The starting design was a 126-residue nanobody modelled against a bacterial oxidoreductase, or possibly one domain of it. Its CDR3 lay along a target strand beside a helix, with CDR2 on the adjoining strand surface. Every structure and every effect on binding described here came from computation, not experiment.

Target sequence: MSNIQDKVVIITGASSGIGEATAKELASKGAKLVLAARREDRLQKLQAKIEKSGGKAVYKVTLRLSRGRIT

Starting nanobody, numbered sequentially rather than by an antibody scheme: QVQLQESGGGLVMTGGSLRLSCAVSGRTSSIHSVAWFRQAPGKEREFVSGMVWSIDLPYSADSVKDRFTISRDKTKNTVYLQMNSLKPEDTAVYYCAANSRPRRRITTDPDDFDYWGQGTQVTVSS

Backbone model:
Amino acid sequence: MSNIQDKVVIITGASSGIGEATAKELASKGAKLVLAARREDRLQKLQAKIEKSGGKAVYKVTLRLSRGRIT
Amino acid sequence: QVQLQESGGGLVMTGGSLRLSCAVSGRTSSIHSVAWFRQAPGKEREFVSGMVWSIDLPYSADSVKDRFTISRDKTKNTVYLQMNSLKPEDTAVYYCAANSRPRRRITTDPDDFDYWGQGTQVTVSS
Repeated sequence: MSNIQDKVVIITGASSGIGEATAKELASKGAKLVLAARREDRLQKLQAKIEKSGGKAVYKVTLRLSRGRIT
Repeated sequence: QVQLQESGGGLVMTGGSLRLSCAVSGRTSSIHSVAWFRQAPGKEREFVSGMVWSIDLPYSADSVKDRFTISRDKTKNTVYLQMNSLKPEDTAVYYCAANSRPRRRITTDPDDFDYWGQGTQVTVSS
């Protein structure tokens, strides 16, 4: 992406190694991130790392879906 | 520390529209999100729509996402809830709430919100 400054980008699977690397790269380019994954502890750590480096990120805990929606 | 004041409630016919306002004052630099909740008589308080302050991201309950729109005026520290196509089941007291905890979590749980307004009544008549 050539210019993502201030764009909101949603990263699913954000606690994975590829998801984390992607999140850090996009945040370094000025994206505002929504980090989505199942494990809150990993999401919280990643969000804190991004924010400490001057990036903007929030997170959402996603649960196992039953036919496409969490209950 | 943070004060919230709702306005814009009232009586409206089915199919009508209302715009609620939430004026946010005090130590607003610590706010993570502002959200609307509602409580109908005899029911628990339920999430309606919220705004993640740091990234200006709206999020809404599935039951209202096609009819209600949340927005923010940064110059006034005010959050709005535009409610269209109103139904009798939307009748409730609507509360504005703020989350200022250090967690940067998107949440719909009322227990995660530290500050609450007094509520504004919305009544949708047949």

In CDR3, the binder's Arg104 and Ile106 made backbone hydrogen bonds with the target's Tyr59, while Arg104 and Arg105 formed salt bridges with the target's helical Glu51 and Glu40, respectively. The binder's His32 in CDR1 and Val52 in CDR2 rested on the target's Val58. Also in CDR2, Ile55 met the target's Lys32 and Leu57 its Val8. Mutations were always made in the binder, on the running best.

The first mutant had tryptophan in place of Arg103, which grazed the target's Glu40, Gln44 and Tyr59, and phenylalanine in place of Ile106, which lay against its Val34, Val58 and Lys60. With both mutations, the binder was predicted to bind more loosely. No reliable pose emerged, so neither ring could be singled out.

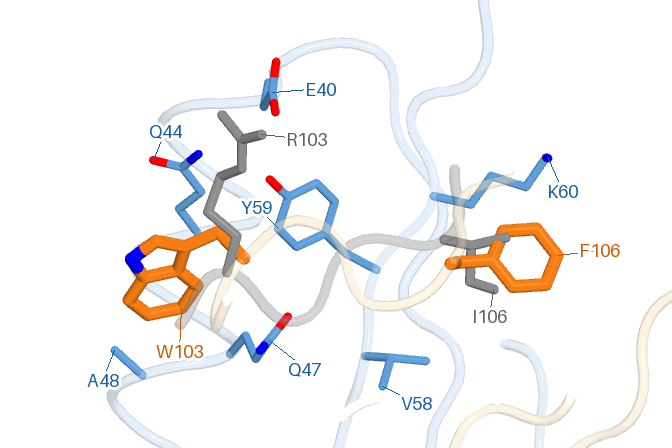
Tryptophan in place of Arg103 and phenylalanine in place of Ile106, with old side chains gray, new ones orange, and target residues including Glu40, Val58 and Tyr59 blue. Throughout, dashed lines are the polar contacts of just the one model drawn; the text follows the consensus of the predictions, so the two can differ.

Next came lysine in place of Arg105, which paired with the target's Glu40 and leaned on its Tyr59, together with methionine in place of Ile106. The pair strengthened predicted binding and became the running best. Lys105 preserved both contacts, while Met106 kept the target's Val34 and the backbone bond but left Val58 and Lys60. The contacts did not explain the gain or assign it to either mutation.

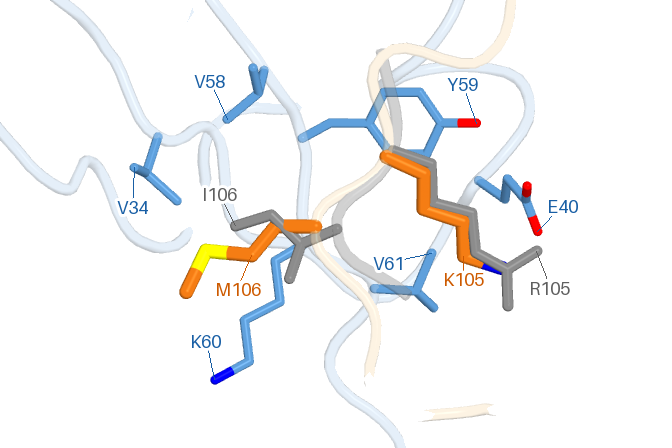
Lysine in place of Arg105 and methionine in place of Ile106, near the target's Val34, Glu40 and Tyr59.

Histidine was tried in place of Arg104, which touched the target's Gln47 besides bonding to Glu51 and Tyr59. The modelled interaction suffered badly, and no dependable pose remained. A short, mostly neutral ring may have been a poor substitute for arginine's reach along the helix.

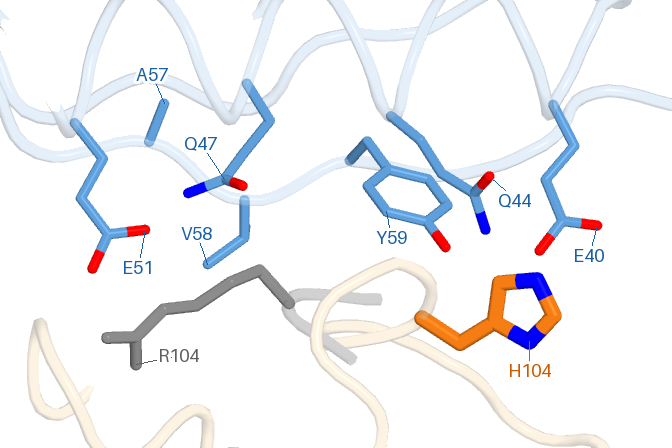
Histidine in place of Arg104, overlaid on the earlier pose beside the target's Gln47, Glu51 and Tyr59.

Another mutant put serine in place of Pro102, a CDR3 residue with no lasting target contact. It was predicted to outperform the running best and was carried forward. Serine made no steady contact either, but the binder's Ile55 gained a backbone hydrogen bond to the target's Lys32, and Met106 reached its Lys60. Removing proline's constraint perhaps let the loop settle differently.

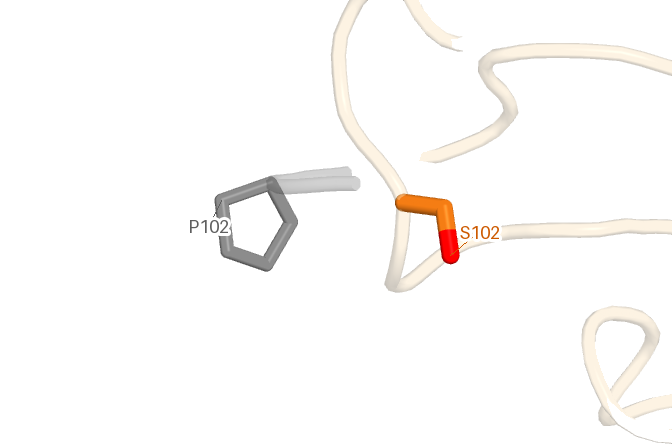
Serine in place of Pro102, with the old binder overlaid on the new pose and no target residue close enough to draw.

Threonine went in place of Lys105, the partner of the target's Glu40 and Tyr59. The binder was then expected to bind far more loosely, and it had no trustworthy pose. Threonine probably lacked both the length and the charge to engage the glutamate.

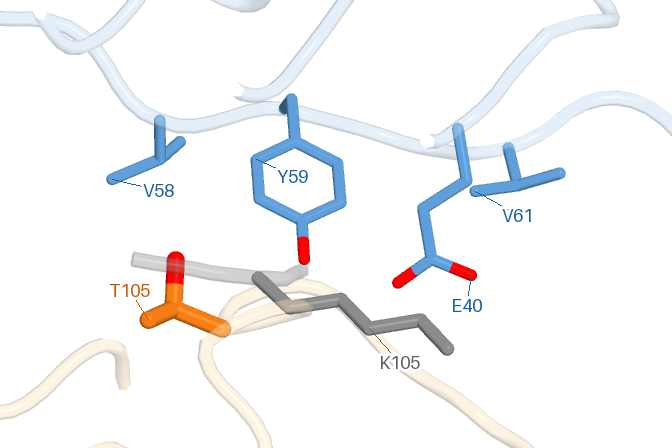
Threonine in place of Lys105, overlaid on the earlier pose near the target's Glu40 and Tyr59.

Glycine in place of Lys105 was combined with tryptophan in place of Met106, which touched the target's Val34 and Lys60. These mutations greatly weakened predicted binding and left the pose uncertain. Loss of the Glu40 salt bridge, added flexibility or crowding by tryptophan could each have contributed.

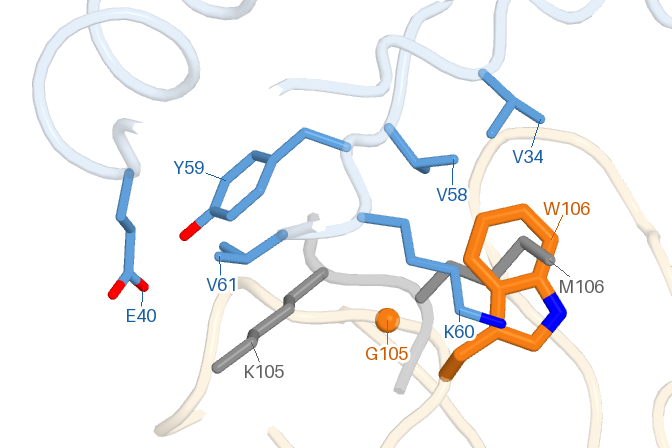
Glycine in place of Lys105 and tryptophan in place of Met106, near the target's Val34, Glu40 and Lys60.

Glutamate in place of Lys105 reversed the charge facing the target's Glu40. The computed interaction suffered severely. The pose shifted: Glu105 hydrogen-bonded to the target's Gln47 and touched Val58 but sat near the like-charged Glu51, while the binder's Arg104 took over Glu40 and Ile55 lost its backbone bond. The acidic helix apparently disfavored another negative charge.

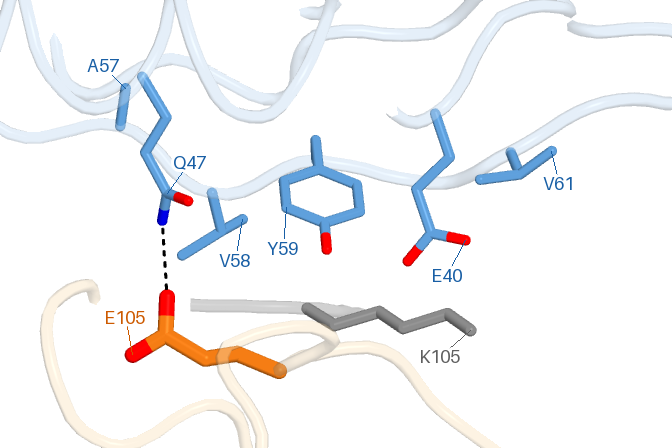
Glutamate in place of Lys105, near the target's Glu40, Gln47 and Val58.

In CDR2, tyrosine went in place of Ser54, which only brushed the target's Val58. This mutant did better than the running best in the prediction and succeeded it. Tyr54 lay against the target's Glu51 and hydrogen-bonded to the backbone of Gly55, in the loop after the helix. The long ring likely spanned a gap that serine could not.

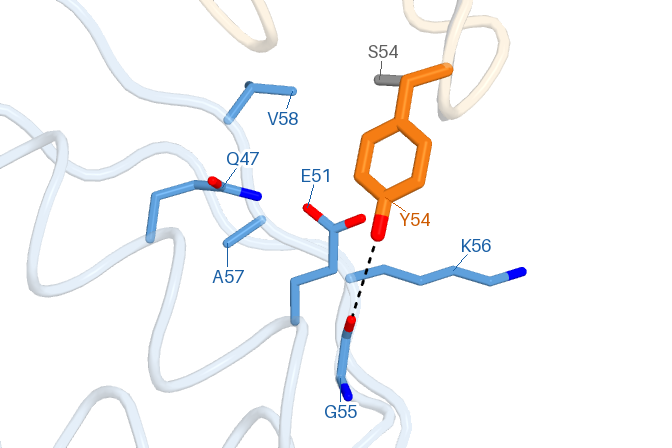
Tyrosine in place of Ser54, beside the target's Glu51, Gly55 and Val58.

One mutant had leucine in place of Ile55, which touched the target's Lys32, Lys56 and Val58, and leucine in place of Met106, on its Val34. The binder was predicted to bind about as before, and the mutations were not kept. Leu55 reproduced the old contacts and Leu106 added the target's Val58 and Lys60, although the binder's Val52 left Val58. Similar aliphatic side chains seemed acceptable, at least as a pair.

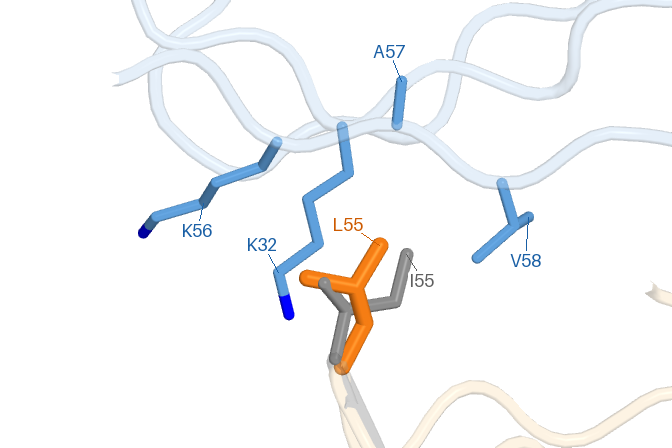
Leucine in place of Ile55, beside the target's Lys32, Lys56 and Val58.

Leucine in place of Arg104 removed a side chain that touched the target's Gln47 and paired with Glu51. It sharply weakened predicted binding. Leu104 lay against Gln47 and Tyr59 and kept the backbone bond, and the binder's Tyr54 gained a hydrogen bond to Glu51. These contacts apparently did not replace what arginine supplied.

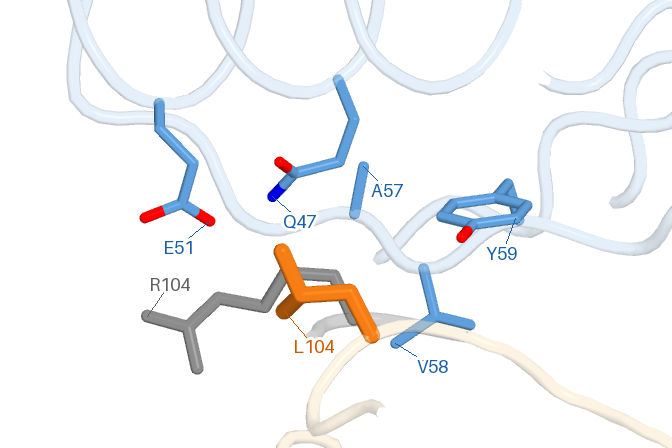
Leucine in place of Arg104, near the target's Gln47, Glu51 and Tyr59.

Alanine in place of Val52, which rested on the target's Val58, came with histidine in place of Tyr54, which met its Glu51 and Gly55. The modelled interaction suffered heavily. Ala52 still reached Val58, but His54 lay on the target's Lys56 and Ala57 instead. Losing tyrosine's contacts was a plausible cause, though the smaller alanine may have shared the blame.

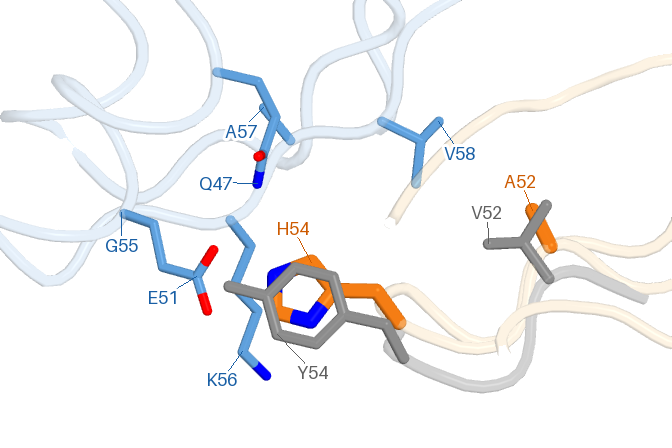
Alanine in place of Val52 and histidine in place of Tyr54, near the target's Glu51, Lys56, Ala57 and Val58.

Threonine in place of Leu57, on the target's Val8, was paired with arginine in place of Lys105, on its Glu40 and Tyr59. The predicted performance fell far below the running best. Both positions kept their partners, but the binder's Val52 left Val58, Ile55 left Lys56, and Arg103 lost a salt bridge it had acquired with the target's Glu51. The cost may have been spread across the interface.

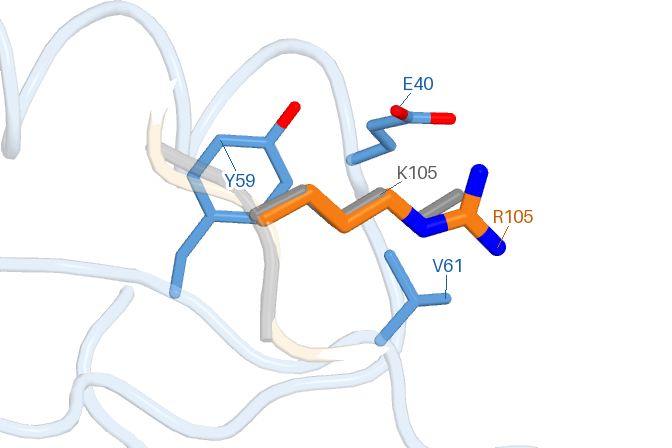
Arginine in place of Lys105, beside the target's Glu40, Tyr59 and Val61.

Lysine in place of Arg104 retained the positive charge beside the target's Gln47 and Glu51. The binder was predicted to bind much more loosely. Lys104 made all of arginine's contacts, and only the binder's Val52 lost its hold on Val58. The contacts hardly explained so large a drop, but charge alone seemed insufficient here.

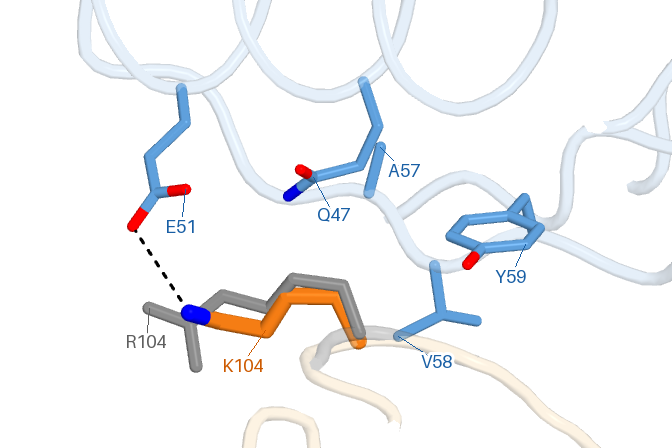
Lysine in place of Arg104, near the target's Gln47, Glu51 and Tyr59.

Glutamine was placed in the stead of Tyr54, the binder's link to the target's Glu51 and Gly55. It greatly weakened computed binding. Gln54 found no steady partner, and neighboring Ile55 lost the target's Lys32 and Lys56, although Leu57 gained Val58. Tyrosine had probably helped hold CDR2 in position.

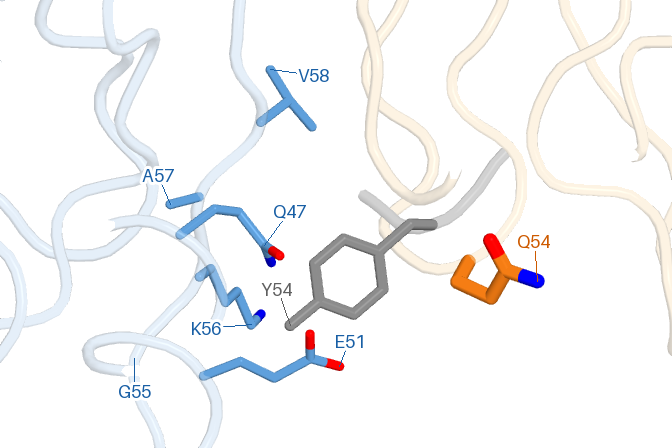
Glutamine in place of Tyr54, near the target's Glu51, Gly55 and Lys56.

Serine in place of Arg104 shortened the side chain that reached the target's Gln47 and Glu51. The predicted interaction suffered, though less than with lysine or leucine. Ser104 kept the backbone bond, touched Tyr59 and hydrogen-bonded to Gln47, while the binder's Tyr54 bonded to the backbone of the target's Ala57. The new bonds may have partly compensated.

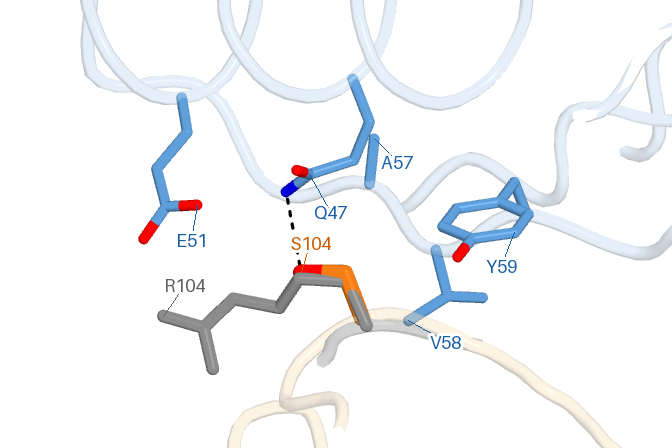
Serine in place of Arg104, near the target's Gln47, Ala57 and Tyr59.

Tryptophan in place of Arg104 set a large ring at the same site by the target's Gln47 and Glu51. It was predicted to perform on par with the running best, which stayed unchanged. Trp104 lay against Gln47 and Tyr59 and kept the backbone bond. The binder's Tyr54 gained contacts with Glu51 and Val58, while Val52 and Ile55 lost some of theirs. This salt bridge was thus dispensable, and a long side chain with a broad, flat end may have mattered more.

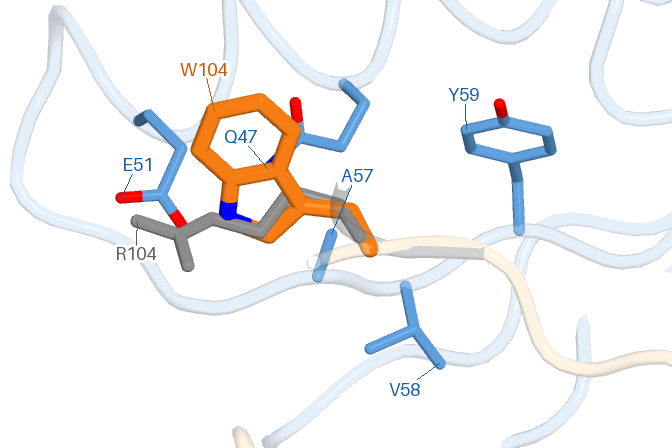
Tryptophan in place of Arg104, beside the target's Gln47, Glu51 and Tyr59.

Glutamine in place of Asn99, a CDR3 residue without steady target contact, came with arginine in place of Lys105, on the target's Glu40 and Tyr59. The binder was expected to bind far more loosely. Gln99 made no lasting contact, and Arg105 kept both partners and added Val61, but the binder's Arg103 again lost Glu51 and Val52 lost Val58. The repeated pattern cast suspicion on arginine at 105, though it was never tested alone.

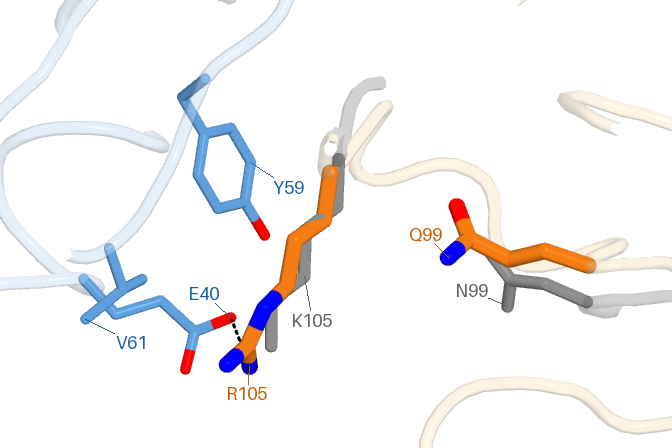
Glutamine in place of Asn99 and arginine in place of Lys105, with the target's Glu40, Tyr59 and Val61.

The best design overall had tyrosine in place of Ser54, serine in place of Pro102, lysine in place of Arg105 and methionine in place of Ile106. It was predicted to bind far better than the starting design, with a confidently modelled interface.

Final sequence: QVQLQESGGGLVMTGGSLRLSCAVSGRTSSIHSVAWFRQAPGKEREFVSGMVWYIDLPYSADSVKDRFTISRDKTKNTVYLQMNSLKPEDTAVYYCAANSRSRRKMTTDPDDFDYWGQGTQVTVSS

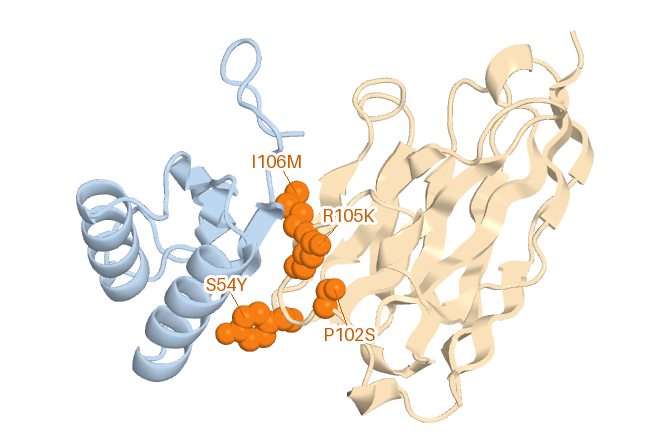
The whole final complex, with the target pale blue, the binder pale orange and side chains that differ from the start as orange spheres.

For this target, the predictions favored a CDR3 whose backbone paired with the target's Tyr59 through binder positions 104 and 106, with basic side chains facing the acidic helix. That meant lysine at 105 for the target's Glu40, and arginine at 103 and 104 for its Glu51, although tryptophan served about as well at 104. They favored serine over proline at 102 and accepted methionine or leucine at 106 against the target's Val34. In CDR2, they favored tyrosine at 54 for the target's Glu51 and Gly55, with aliphatic residues at 52, 55 and 57 covering its Val58, Lys32 and Val8. They disfavored threonine or glutamate at 105, glutamine at 54, and histidine, leucine, lysine or serine at 104. Aromatic rings at 106, glycine at 105 and a return to arginine at 105 also fared poorly, but only alongside other mutations.